The target is the bacterial small ribosomal subunit protein uS15. Its site combines a loop with helices bearing hydrophobic and positively charged side chains.

Target sequence: MSITAERKAEVIKDNARDKGDTGSPEVQVAILTDRINTLTEHFKTHRKDNHSRRGLLMMVNKRRSLLDYLRKKDEGRYQALIAKLGLRK

Starting nanobody, numbered sequentially along the chain: QVQLQESGGGLEQAGDSLRLSCAASGLSVSDNNMGWFRQAPGKEREFVAYIDVLLDTTYYTNSVKGRFTISRDNAKNTVYLQMNSLKPEDTAVYYCARQSKPFEVDDEAFYDYWGQGTQVTVSS

The predicted pose of the binder on its target:
Amino acid sequence: MSITAERKAEVIKDNARDKGDTGSPEVQVAILTDRINTLTEHFKTHRKDNHSRRGLLMMVNKRRSLLDYLRKKDEGRYQALIAKLGLRK
Amino acid sequence: QVQLQESGGGLEQAGDSLRLSCAASGLSVSDNNMGWFRQAPGKEREFVAYIDVLLDTTYYTNSVKGRFTISRDNAKNTVYLQMNSLKPEDTAVYYCARQSKPFEVDDEAFYDYWGQGTQVTVSS
């Protein structure tokens, strides 16, 4: 399920580190989280959509990679991001 | 063996448009995140534009937003940079590159294959 241009712009605005943010880990994780949540809801009613399930796995793996990178690079940014997006574990 | 070859550069007037092409071989643009960078004389190479195949998203450095558009044609295995409303400060060698790691879209250290570049010159 594709993100709309309006929703993408909203997510970027809410998660940009500054006006010039061009796709930081924070923006990427935020977009991934929005799409993961949307796709997870999709599966509650479309249990046999294997194409979308593969896409979900790829997005979850990419988000994990980005979060791992951010944690190693800057723990403070990592903690702020996971708190903002509700991703604490 | 991976090769990226840029083309379409040239001498333009301010306000003109130009489309750059990046033809890929040895990799598929449908499976790879790709970016455009540029280097003006005497300056460090800087990020311009990026396309993410998984997220179906694009990102741009602030100075080109609204003027430049990155796109791809999977059938031609080619990435494009459409440059509208050109300004003298857009004068640079433009490079196409494949992202090896998705961590920072604007950090050239996370790009492992680069083209040889195409010169764009914009006069006032």

All structures and outcomes here are computed, so experiments might disagree.

In the first round, binder Y59 in CDR2 rests against target loop residues T22 and G23. Is predicted binding lower or higher after Y59L? Much lower, and no reliable pose emerges. Leucine probably cannot replace the flat aromatic surface. The starting nanobody remains the working design.

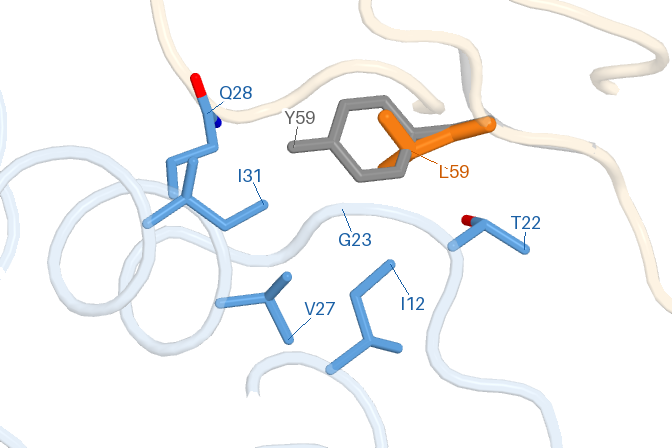
Y59L is overlaid on the earlier pose, with the old side chain gray, the new one orange and target residues, including T22, G23 and Q28, blue. The close-ups each come from a single predicted structure, whose polar contacts are dashed; a bond that most other predictions lack is treated as absent in the text.

Binder D52 forms a salt bridge with target K62, while P102 in CDR3 touches K62 and makes a backbone hydrogen bond to target Q28. Does predicted binding survive D52E and P102Y intact? No, it weakens. The bridge persists and Y102 meets target K62 and L66, but the Q28 bond disappears, as does one from binder L55 to target R35. The larger side chains may nudge both loops out of place.

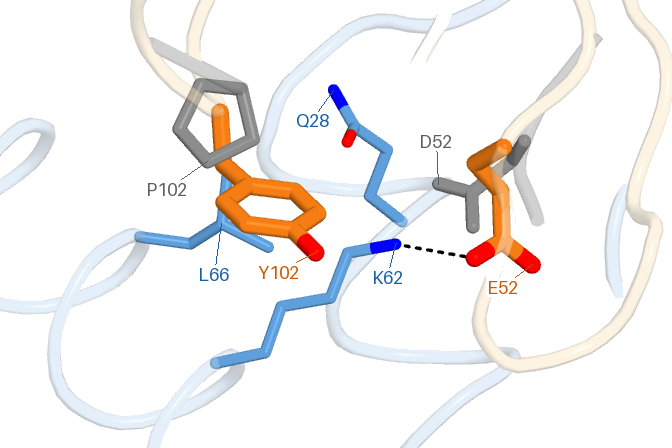
D52E and P102Y appear with target Q28, K62 and L66.

Binder T57 touches target K8 and I31, and D106 hydrogen-bonds to target T22. If T57G and D106W are introduced, is binding predicted to drop? Yes, sharply, leaving no dependable pose. Glycine may loosen CDR2, or tryptophan may crowd the target loop.

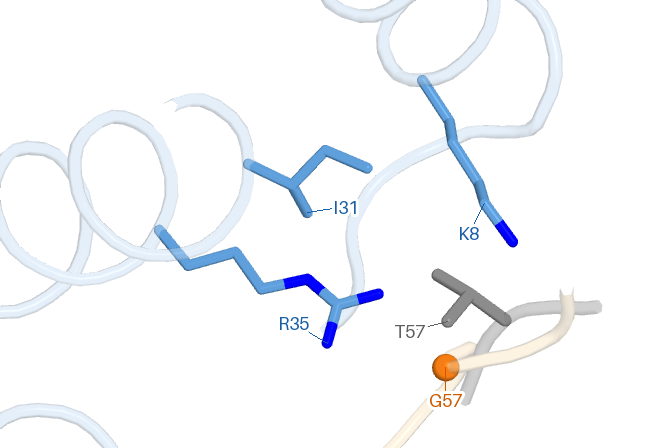
T57G appears with target K8, I31 and R35.

Binder F103 lies against target S65, L66 and Y69, while E104 touches target P25 and hydrogen-bonds to Y69. Is the variant with F103A and E104Q predicted to be the better binder? Yes, and it becomes the working design. A103 touches Y69 and takes over from P102 in forming a backbone hydrogen bond to target Q28. Q104 still touches P25 and Y69, and P102 gains S65 and L66. Removing the ring may let CDR3 settle closer, though neither substitution is tested alone.

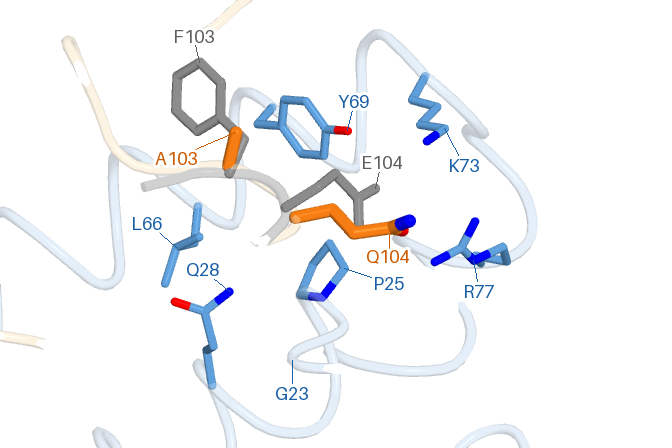
F103A and E104Q appear with target P25, Q28, L66 and Y69.

Binder L54 contacts target M58, M59 and K62, and L55 contacts target I31, L32, R35 and M59. Would L54F with L55I be expected to raise or lower binding? Lower it greatly, with no convincing placement. Both remain hydrophobic, which suggests that shape matters on this patch.

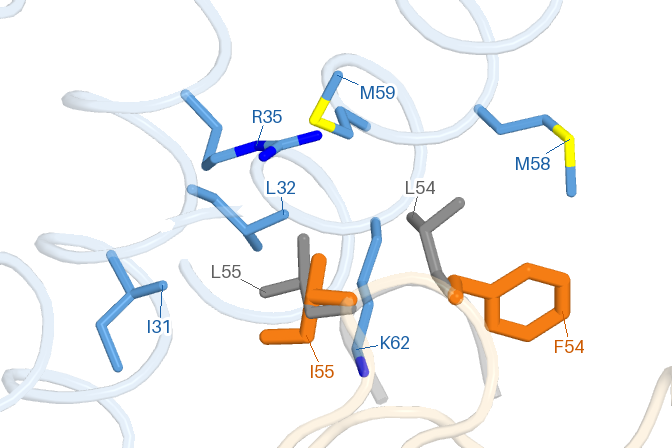
L54F and L55I are overlaid on the earlier pose beside target L32, M58 and M59.

Binder T57 now leans only on target K8. Is T57S predicted to enhance affinity, reduce it or be neutral? About neutral, and it is not kept. Serine only grazes target K8 and R35, so threonine's methyl group seems to add little.

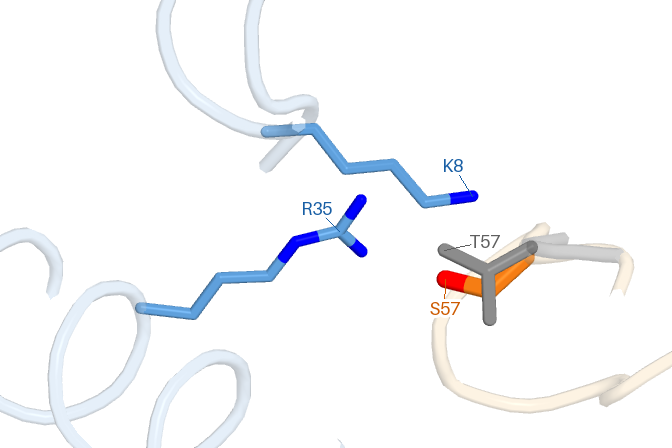
T57S appears with target K8 and R35.

Binder L54 sits on the target's methionine pair, and T58 makes a backbone hydrogen bond to target K8. Is predicted binding lower or higher after L54A and T58Q? Much lower. The pose shifts, A54 merely brushes target N50 and R53, and Q58 finds no steady partner. Losing a hydrophobic anchor is a plausible cause, though T58Q may contribute.

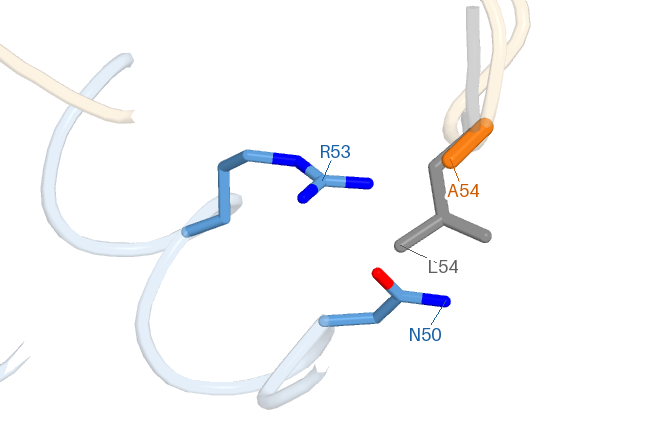
L54A appears near target N50 and R53, with the old binder overlaid on the new pose.

Binder L54 and P102 both touch target K62, and the proline also reaches S65 and L66. Does predicted binding survive L54F and P102I intact? No, it weakens severely, and the pose becomes uncertain. Added bulk or the loss of proline's rigidity could be responsible.

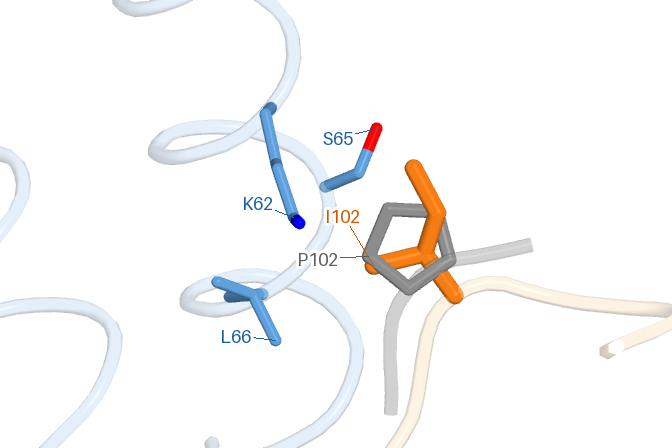
P102I appears with target K62, S65 and L66.

Binder Y50 skims target Q28 and K62, beside the D52 salt bridge. If Y50F and D52F are introduced, is binding predicted to drop? Yes, steeply, with no trustworthy pose. Removing the lysine's charged partner is a likely cost, although the tyrosine hydroxyl goes too.

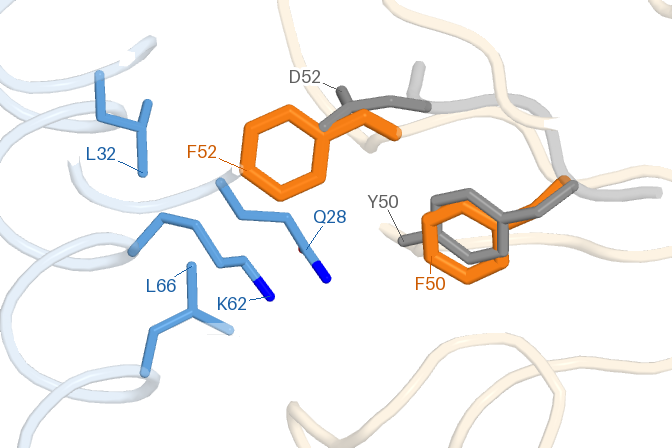
Y50F and D52F appear with target Q28, L32, K62 and L66.

Binder T57 touches target K8, and F110 rests on target Y69. Is the variant with T57W and F110W predicted to bind better? No, worse. W57 spreads across target T22, G23, Q28 and I31, and W110 stays on Y69, while binder L55 loses target M59. New backbone hydrogen bonds also form, so the contacts do not readily explain the decline.

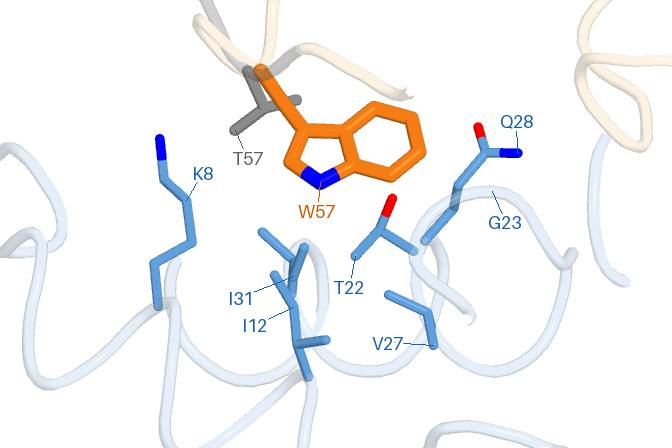
T57W appears with target K8, T22, Q28 and I31.

Binder Y50 lightly touches target K62, against which P102 also sits. Would Y50R with P102Q be expected to raise or lower binding? Lower it greatly, and this round yields no reliable pose. Arginine may repel the lysine, and glutamine may relax a useful bend in CDR3.

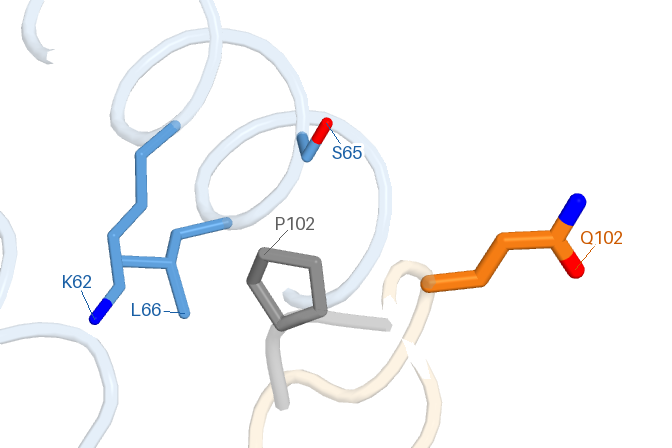
P102Q is overlaid on the earlier pose beside target K62, S65 and L66.

Binder Q104 contacts target P25 and Y69, sharing the latter with F110. Are Q104I and F110W together predicted to enhance affinity, reduce it or be neutral? They reduce it strongly, with no settled pose. Both variants containing W110 fare worse, hinting at excess bulk, but each carries another substitution.

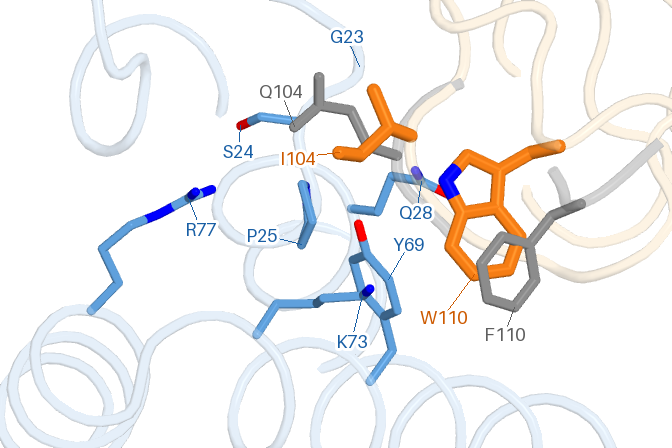
Q104I and F110W appear with target P25, Y69 and K73.

Binder D52 pairs with the charge of target K62, while P102 nestles against the same helix. Is predicted binding lower or higher after D52I and P102L? Far lower, with no credible placement. Isoleucine cannot form the salt bridge and leucine lacks proline's constraint, and either loss could matter.

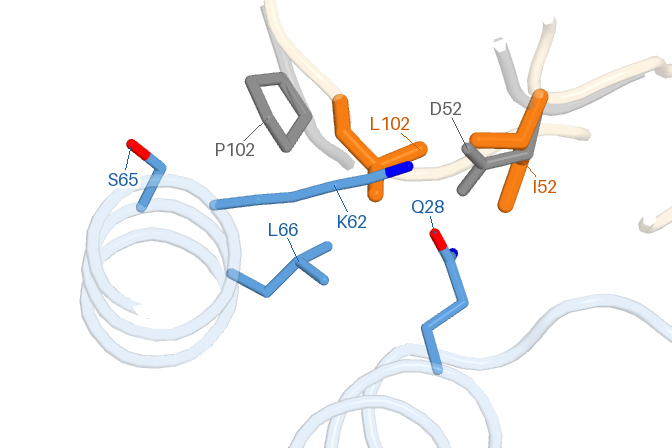
D52I and P102L are overlaid on the earlier pose beside target K62, S65 and L66.

Binder D107 hydrogen-bonds to target Y69. Does predicted binding survive D107S intact? No, it weakens. Serine hardly reaches Y69, and a new bond from binder Q104 to target K73 does not compensate. Aspartate's longer reach probably suits the tyrosine hydroxyl.

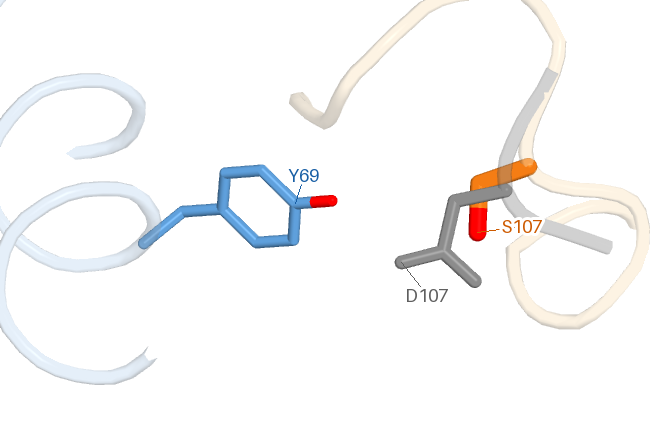
D107S appears with target Y69.

Binder L55 covers the patch around target I31 and L32, while D107 holds target Y69. If L55A and D107M are introduced, is binding predicted to drop? Yes, heavily, and no pose is convincing. The pair probably sacrifices both hydrophobic packing and a hydrogen bond.

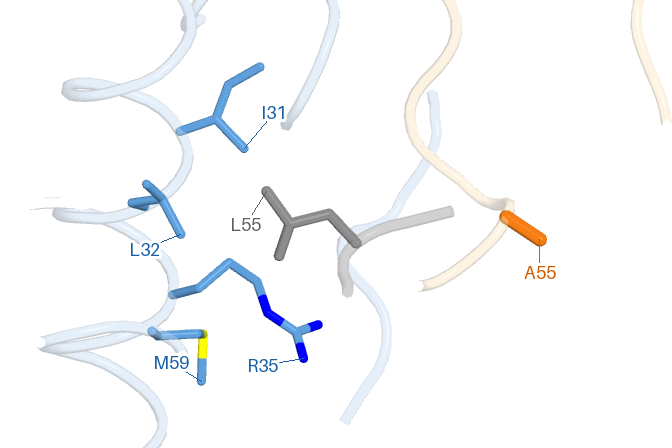
L55A is overlaid on the earlier pose beside target I31, L32, R35 and M59.

Binder F110 lays its ring against target Y69. Is the F110L variant predicted to bind better? No, comparably, and the working design keeps F110. Leucine also contacts Y69, suggesting that aromaticity is dispensable here.

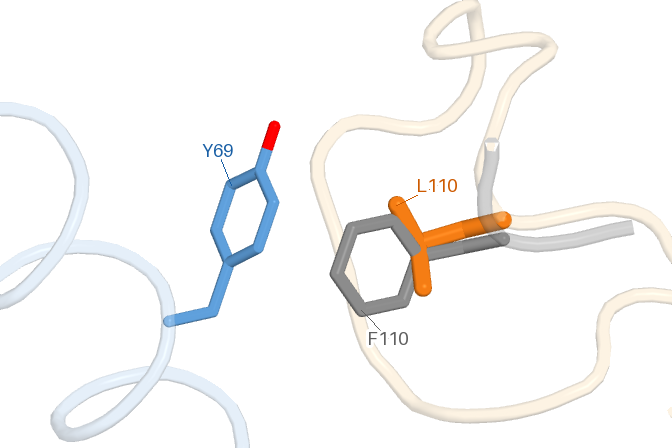
F110L appears with target Y69.

Binder Y59 contacts target T22, G23 and Q28, while A103 bonds to Q28 and touches target Y69. Would Y59G with A103L be expected to raise or lower binding? Lower it greatly. G59 scarcely meets T22, and L103 takes target S65 and L66 from binder P102. Both the missing ring and renewed bulk in CDR3 may hurt.

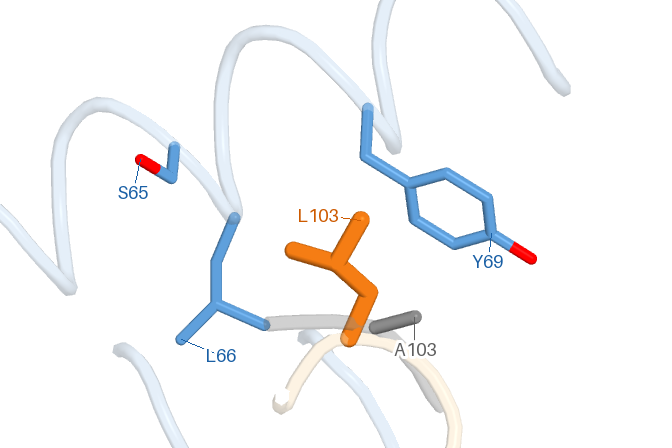
A103L appears with target S65, L66 and Y69.

Binder Y59 presents a hydroxyl-bearing ring to target T22, G23 and Q28. Is Y59F predicted to enhance affinity, reduce it or be neutral? It enhances it and joins the working design. F59 contacts target G23, V27 and Q28. Nearby, binder L54 gains a backbone hydrogen bond to target R35, and L55 trades target M59 for Q28. Without its hydroxyl, the ring probably fits better beside the nonpolar valine.

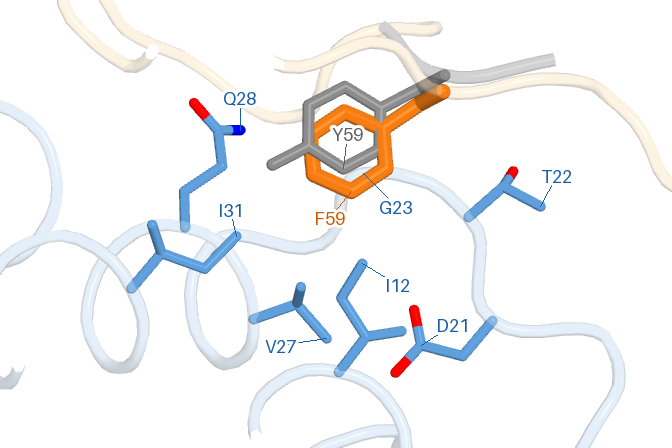
Y59F appears with target T22, G23, V27 and Q28.

Binder P102 sits against target K62, S65 and L66, and V105 touches target G23, their backbones hydrogen-bonded. Is predicted binding lower or higher after P102K and V105L? Much lower, without a dependable pose. Lysine may repel K62, and leucine may disturb the close backbone pairing.

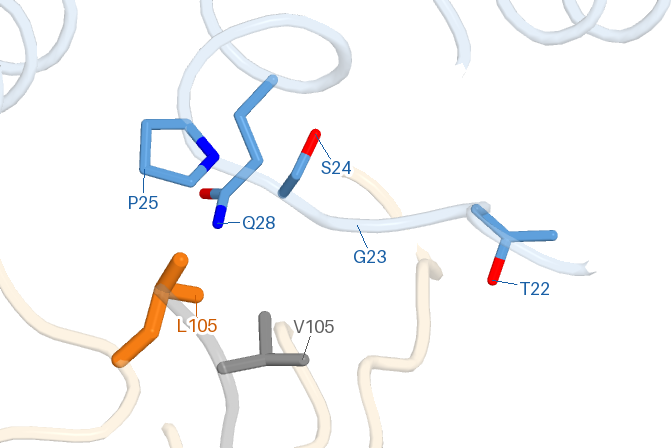
V105L appears with target T22, G23, S24 and P25.

The best design overall carries Y59F, F103A and E104Q. It is predicted to bind far better than the start, with moderate confidence in its modelled interface.

Final sequence: QVQLQESGGGLEQAGDSLRLSCAASGLSVSDNNMGWFRQAPGKEREFVAYIDVLLDTTFYTNSVKGRFTISRDNAKNTVYLQMNSLKPEDTAVYYCARQSKPAQVDDEAFYDYWGQGTQVTVSS

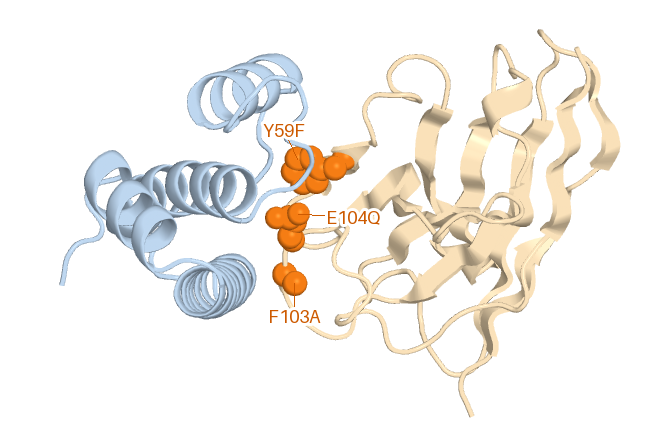
The final complex shows the target in pale blue, the binder in pale orange and the side chains from Y59F, F103A and E104Q as orange spheres.

In the binder's CDR2, the predictions favor aspartate at 52 opposite target K62, leucines at 54 and 55 on the hydrophobic helix surfaces, and phenylalanine at 59 against target G23, V27 and Q28. In CDR3, they favor proline at 102, a small alanine at 103 paired with glutamine at 104, and valine at 105 beside the target loop. Target Y69 appears well served by aspartate at binder position 107 and either phenylalanine or leucine at 110.

The predictions argue against removing the ring at binder position 59 or shortening D107. On the weaker evidence of paired substitutions, they also discourage reshaping the two leucines, replacing P102, putting bulk at 103, and facing target K62 with positive charge or with a hydrophobic replacement for its acidic partner.